A binder for this site on the CDP-alcohol phosphatidyltransferase of Alistipes faced a mixed chemical surface. Aromatic and aliphatic side chains lay exposed on β-strands, among acidic residues and beside a charged loop. Covering nonpolar groups releases water favorably, whereas burying polar groups is costly unless they find new partners.

Target sequence: MYTTAYNQFAKEIAHYITYHCDGVNEGFEIFHDGYIAFVNYEAEYREVRGGDSYCGMWEMASELVSERTTVEAVWDEKGNEYPEIAEALQILLN

Starting binder, a helical protein of 88 residues: DEEIKEFLRALYNVLKARSEIYQIEREEELSEEEEEEIEELEEELEEEIEELLEVFFSLDPEEQAEVIRLIYKYAGHHAEWLLRRMRQ

The predicted pose of the binder on its target:
């Protein structure tokens, strides 16, 4: 059961996604408590026509269609891999 | 292999420093003290990158090819800035 042991780690990853991922496909690394998580974030957006035309121009907006977060690896300073931590983070981020 | 482990430790230090800078920059408004802290961390990051490059160029060609594969495994394709530095 991984629901609490890595909560802060997962929160750091989610925060990065919320405030720093602005592309269709973004990979990034987060350090937490001696571990580095390599995470890939994929998002699909579609253009929608939004709002009223105020000056004769239509506003273009984006709507999130789908997103997927993948924890690709968790590793440490010695090069050890921790697939069990990667799995726990994956569960928390879904 | 000790040379590969040395490279991974240097890569770890670079990625750790980048994450520390990010953690401060995510604040909406930075104080003068926080701006100074970021400048210090950016200097540290450059030192870590220089150490990583020194280790990389100390490797033989077979080891160099291996660590490039490890970069893709642990730091993804989005580490292109690092790979560009390594080719200069």
């Amino acid at each position: 059961m991984y629901t609490t042991a890595y909560n802060q780690f997962a929160k750091e990853i989610a925060h990065y996604i919320t405030y720093h991922c602005d592309g269709v496909n973004e990979g990034f690394e987060i350090f937490h408590d001696g571990y580095i998580a390599f995470v890939n974030y994929e998002a699909e957006y579609r253009e929608v026509r939004g709002g009223d035309s105020y000056c004769g121009m239509w506003e273009m907006a984006s709507e999130l269609v789908s997103e997927r977060t993948t924890v690709e690896a968790v590793w440490d300073e010695k090069g050890n891999e921790y697939p069990e931590i990667a799995e726990a983070l994956q569960i928390l981020l879904n | 292999d000790e040379e590969i482990k040395e490279f991974l430790r240097a890569l770890y230090n670079v990625l750790k420093a980048r994450s520390e800078i990010y953690q401060i920059e995510r604040e909406e408004e930075l104080s003068e003290e926080e701006e100074e802290e970021i400048e210090e961390l950016e200097e540290e990051l450059e030192e870590e990158i220089e150490e990583l490059l020194e280790v990389f160029f100390s490797l033989d060609p077979e080891e160099q090819a291996e660590v490039i594969r490890l970069i893709y495994k642990y730091a993804g394709h989005h580490a292109e800035w690092l790979l560009r530095r390594m080719r200069q």

All structures and effects on binding described here came from computational prediction, not from experiment. Each mutant was made from the incumbent, the best design up to that point.

The first mutant changed L to R at position 15 and S to D at position 19, in binder helix 1. L15 had rested against target E29, I36 and W75, while S19 had touched target F31 and hydrogen-bonded to its backbone. Predicted binding was greatly reduced, and no reliable complex emerged. Charges were probably ill suited to this largely nonpolar patch.

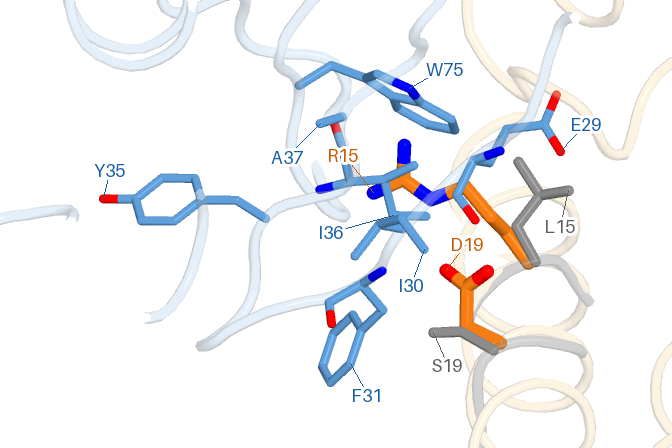
L to R at 15 and S to D at 19 near target E29, F31, I36 and W75, with old side chains gray, new ones orange and target residues blue. Only one of the repeated predictions is pictured each time, with dashes for its possible hydrogen bonds; the discussion ignores those that don't recur across predictions.

The second mutant changed Y to L at position 12 and K to R at position 16. Y12 had spanned target F31, G34, I36, W75, D76 and E77, with a hydrogen bond to the G34 backbone, and K16 had lain against F31. Predicted affinity was far lower, with no dependable binding geometry. Leucine lacks tyrosine's ring and hydroxyl, a plausible cause, although the arginine may have contributed.

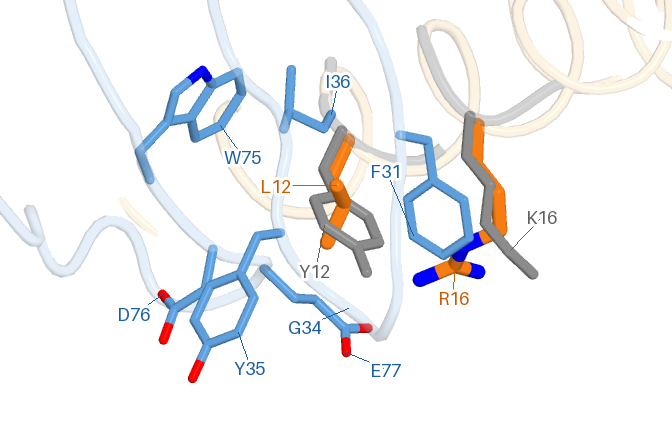
Y to L at 12 and K to R at 16 beside target F31, G34, I36 and W75.

Next came L to Y at position 11, A to R at position 75 in helix 3, and H to L at position 78 in helix 4. On the target, L11 had contacted W75, A75 had grazed E29 and F38, and H78 had met E26 and G27, hydrogen-bonding to the latter's backbone. The combination was predicted to be strongly deleterious. The binder could not be placed reliably, perhaps through crowding or the loss of that hydrogen bond.

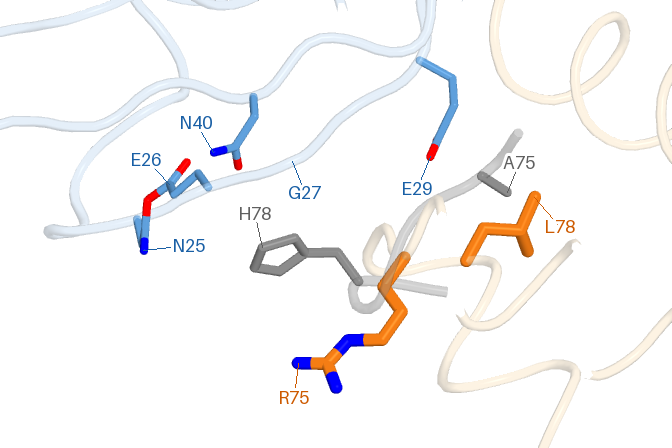
H to L at 78 and A to R at 75 near target E26, G27 and E29.

The fourth mutant paired L to F at position 15 with H to L at position 78, altering the contacts with target E29, I36 and W75 and with E26 and G27, respectively. Predicted binding was sharply reduced, and the binder's placement was uncertain. Nonpolar character alone seemed insufficient: a ring might fit poorly at 15, and a leucine side chain at 78 cannot form hydrogen bonds.

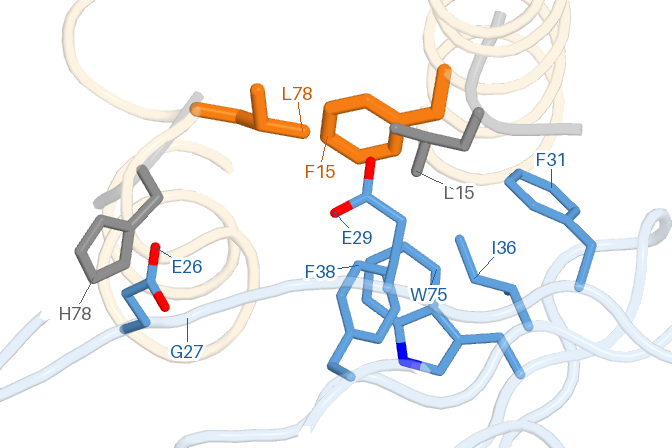
L to F at 15 and H to L at 78 with target G27, E29, I36 and W75.

The fifth changed L to Y at position 15 and K to T at position 16, neighbors that together had covered target E29, F31, I36 and W75. Predicted affinity was much lower, without a trustworthy complex. The results with arginine, phenylalanine and tyrosine suggested a preference for leucine's size and shape at 15, although none was tested alone.

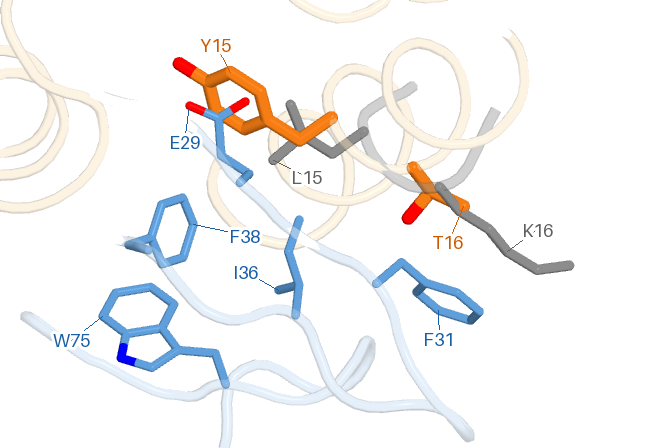
L to Y at 15 and K to T at 16 facing target E29, F31, I36, F38 and W75.

The sixth combined Y to R at position 12 with K to R at position 16. Both original residues had touched target F31, and the tyrosine had reached across to W75 and E77. This pair was predicted to be highly deleterious and gave no clear docking arrangement. Arginine probably could not replace the aromatic ring, but both position 12 mutants shared the mutation at 16, leaving the cause unresolved.

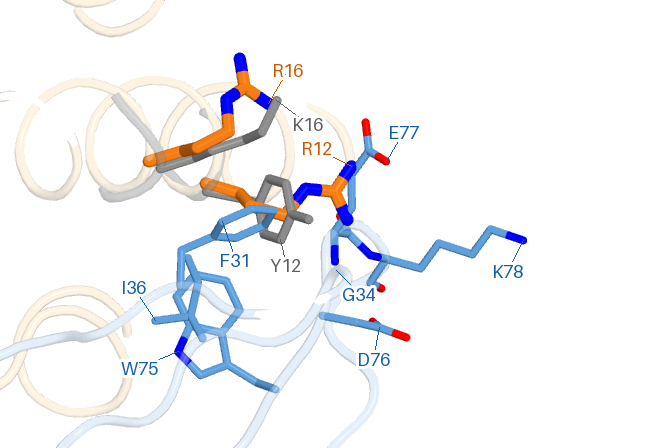
Y to R at 12 and K to R at 16 near target F31, I36, W75 and E77.

The seventh changed Y to K at position 22 and K to R at position 73. Y22 had hydrogen-bonded to target H15 and leaned on Y16 and H20, while K73 had formed a salt bridge with target E81. Predicted binding was reduced. In a shifted complex, K22 had no lasting partner and R73 only brushed target E72. New contacts from binder K5 and L8 apparently did not offset the losses, which included the hydrogen bond from binder Y12 to target G34.

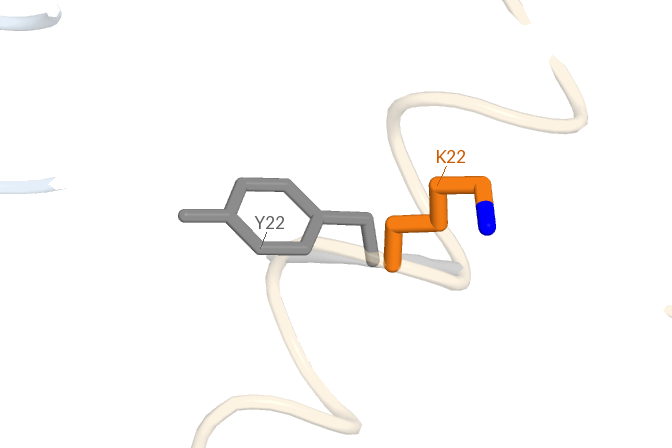
Y to K at 22, with no target residue close enough to be drawn.

The eighth changed R to S at position 26, which had contacted target H15, and A to V at position 75, which had lightly touched target E29 and F38. Predicted affinity was far lower, and no convincing complex formed. Serine may have been too short to reach the target, or β-branched valine may have suited the helix poorly.

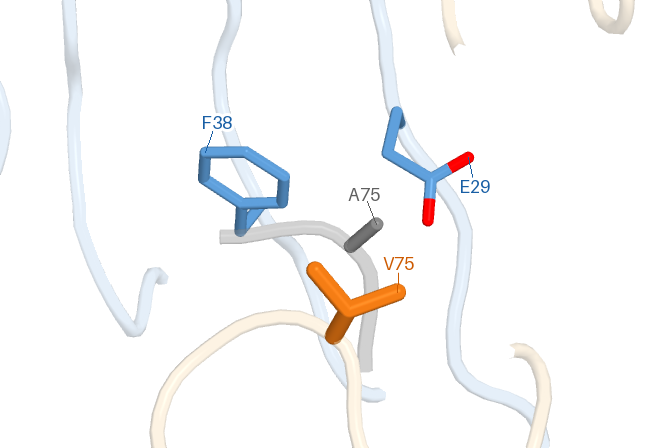
A to V at 75 beside target E29 and F38.

In helix 3, the ninth mutant changed Y to L at position 72 and Y to A at position 74. Y72 had skimmed target F38, while Y74 had lain against target W75 and E81, hydrogen-bonding to the latter. Predicted binding was greatly reduced. The binder moved, A74 met target F38, and L72 made no persistent contact. Binder Y12 lost its hold on target W75 and the G34 backbone, suggesting that removing these rings had unsettled helix 1 as well.

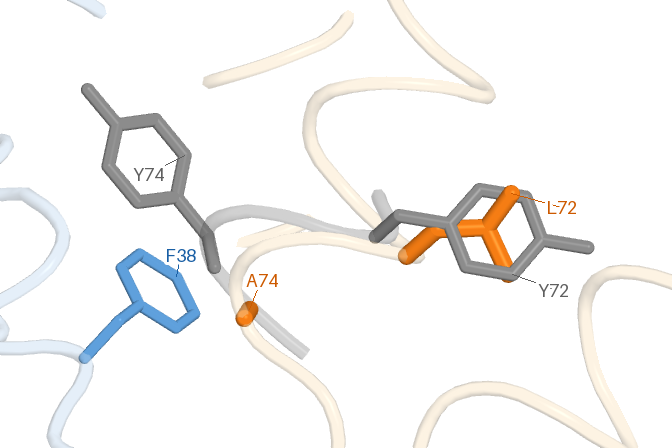
Y to A at 74 and Y to L at 72 with target F38.

The tenth changed S to N at position 19 and Q to K at position 23. S19 had bonded to the target F31 backbone, and Q23 had just reached target E12 and F31. These mutations were predicted to be strongly deleterious. N19 still touched F31 but without the hydrogen bond, and K23 found no steady partner. The bond from binder Y12 to target G34 also disappeared, so weaker anchoring to the target backbone was a likely cause.

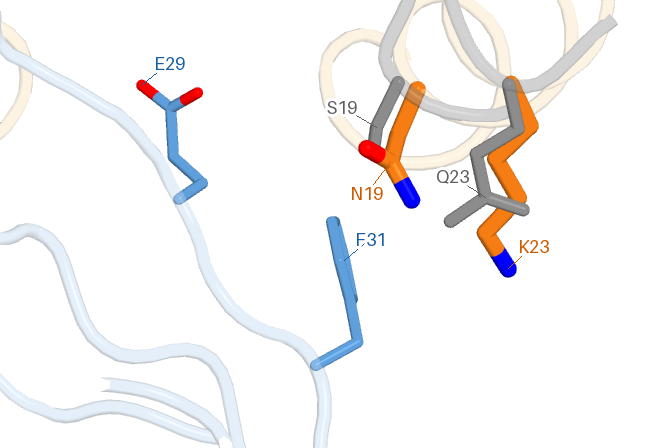
S to N at 19 and Q to K at 23 near target E29 and F31.

The eleventh, still built on the starting design, changed K to Q at position 5 and H to S at position 78. K5 had lacked a stable contact, whereas H78 had engaged target E26 and G27. Predicted binding was improved, and this mutant became the incumbent. Q5 hydrogen-bonded to the target K78 backbone and S78 to target E29, although binder R9 lost its salt bridge with target E77. Uncharged hydrogen-bonding groups appeared to suit these polar edges, but their contributions could not be separated.

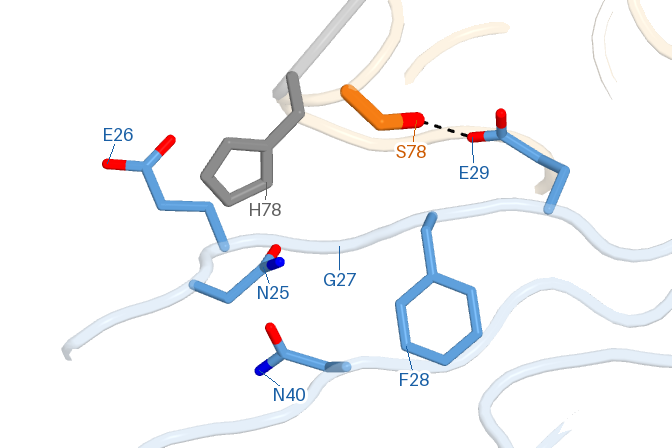
H to S at 78 among target E26, G27 and E29.

The twelfth changed L to K at position 8 and R to Q at position 9. L8 had grazed target W75, E77 and G79, and R9 had rested on E77. Predicted affinity was much lower than the incumbent's. K8 touched target G79 and Q9 bonded to the E77 backbone, but binder Y12, S19 and A75 lost contact with target G34, I30 and E29, respectively. The local gains may have come at the expense of the wider fit.

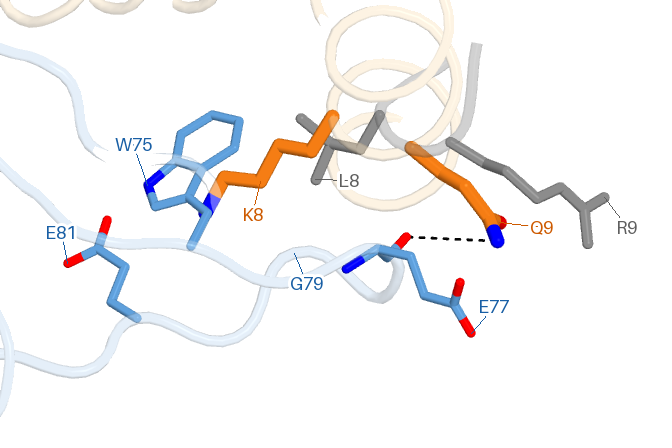
L to K at 8 and R to Q at 9 beside target W75, E77, G79 and E81.

The thirteenth combined L to K at position 8, Y to L at position 74 and A to M at position 75. L8 had sat loosely by the target loop, Y74 had engaged target W75 and E81, and A75 had touched target E29. Predicted affinity was higher, and all three mutations were carried forward. The binder shifted, with L74 against target F38 and W75, and M75 against F38. K8 lay along target W75 and G79, hydrogen-bonded to the G79 backbone and formed a salt bridge with E81.

The lysine had made no such bridge in the preceding mutant. Removing binder Y74 plausibly freed target E81 for it while the new nonpolar side chains covered F38, an example of how a mutation's value can depend on its neighbors.

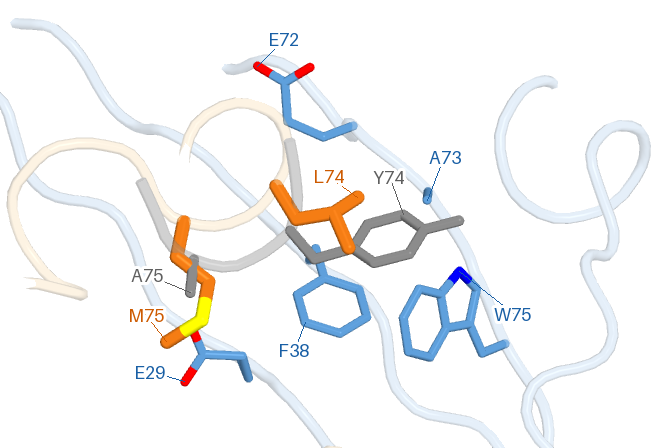
Y to L at 74 and A to M at 75 near target E29, F38 and W75.

The fourteenth changed R to Q at position 9, now against target K78, and E to A at position 62, which had no regular target contact. Predicted binding was essentially unchanged, and the incumbent stayed. Q9 kept the K78 contact and A62 made none, suggesting that neither charge was needed in this arrangement.

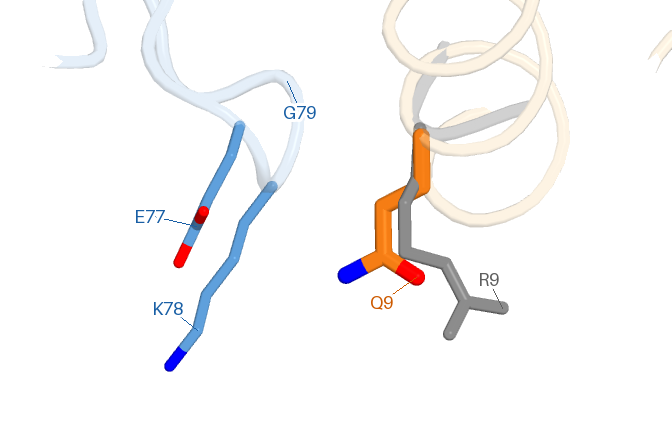
R to Q at 9 beside target E77, K78 and G79.

The fifteenth changed R to F at position 26, I to L at position 38 in helix 2, and R to E at position 69 in helix 3. Only R26 had consistently touched the target, at H20. The set was predicted to be about neutral and was not retained. F26 met the same histidine, apparently an even exchange, and the other two remained out of contact.

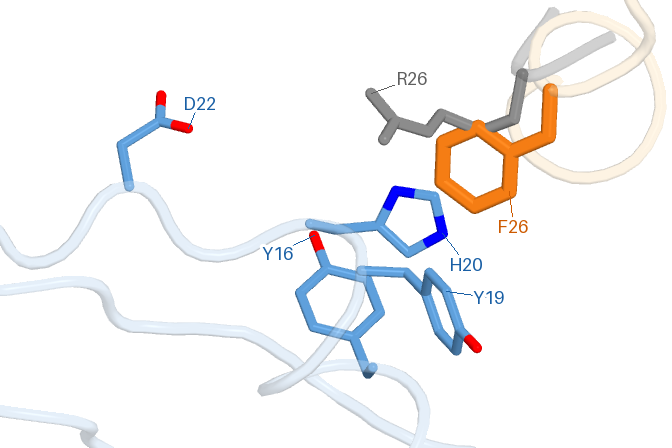
R to F at 26 near target Y16, Y19, H20 and D22.

The sixteenth paired R to Q at position 9, the neighbor of target K78, with E to Q at position 63, which lay outside the interface. Predicted binding was roughly unchanged, and the incumbent was kept. Q9 again touched K78 and Q63 had no partner, consistent with tolerance at both positions.

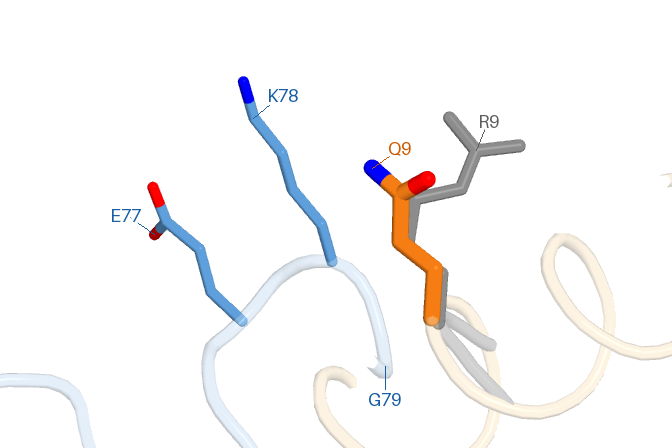
R to Q at 9 with the target loop residues E77, K78 and G79.

The best design was therefore the thirteenth mutant, carrying Q5, K8, L74, M75 and S78. Its interface was modelled with confidence, and its predicted affinity was far higher than that of the starting design.

Final sequence: DEEIQEFKRALYNVLKARSEIYQIEREEELSEEEEEEIEELEEELEEEIEELLEVFFSLDPEEQAEVIRLIYKLMGHSAEWLLRRMRQ

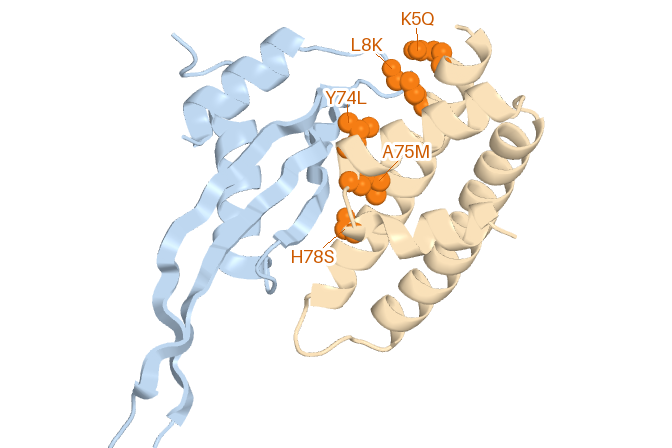
The final complex, with the target pale blue, the binder pale orange and side chains that differ from the start as orange spheres.

Overall, the predictions favored a binder that covered target F31, I36, F38 and W75 with well-fitted nonpolar groups. Binder Y12 supplied a ring and a hydrogen bond to the target backbone, while L11, L15, L70, L74 and M75 supplied aliphatic surface. Around this center they favored matched polar partners: glutamine at 5 for the target loop, positive K8 and R18 for target E81 and E29, and small serines at 19 and 78. Binder positions 9 and 26 tolerated some substitution in the final arrangement. The changes to avoid, each inferred from combined mutations, were removing the ring at 12, placing charge or aromatic bulk at 15, enlarging the serine at 19, and putting leucine at 78.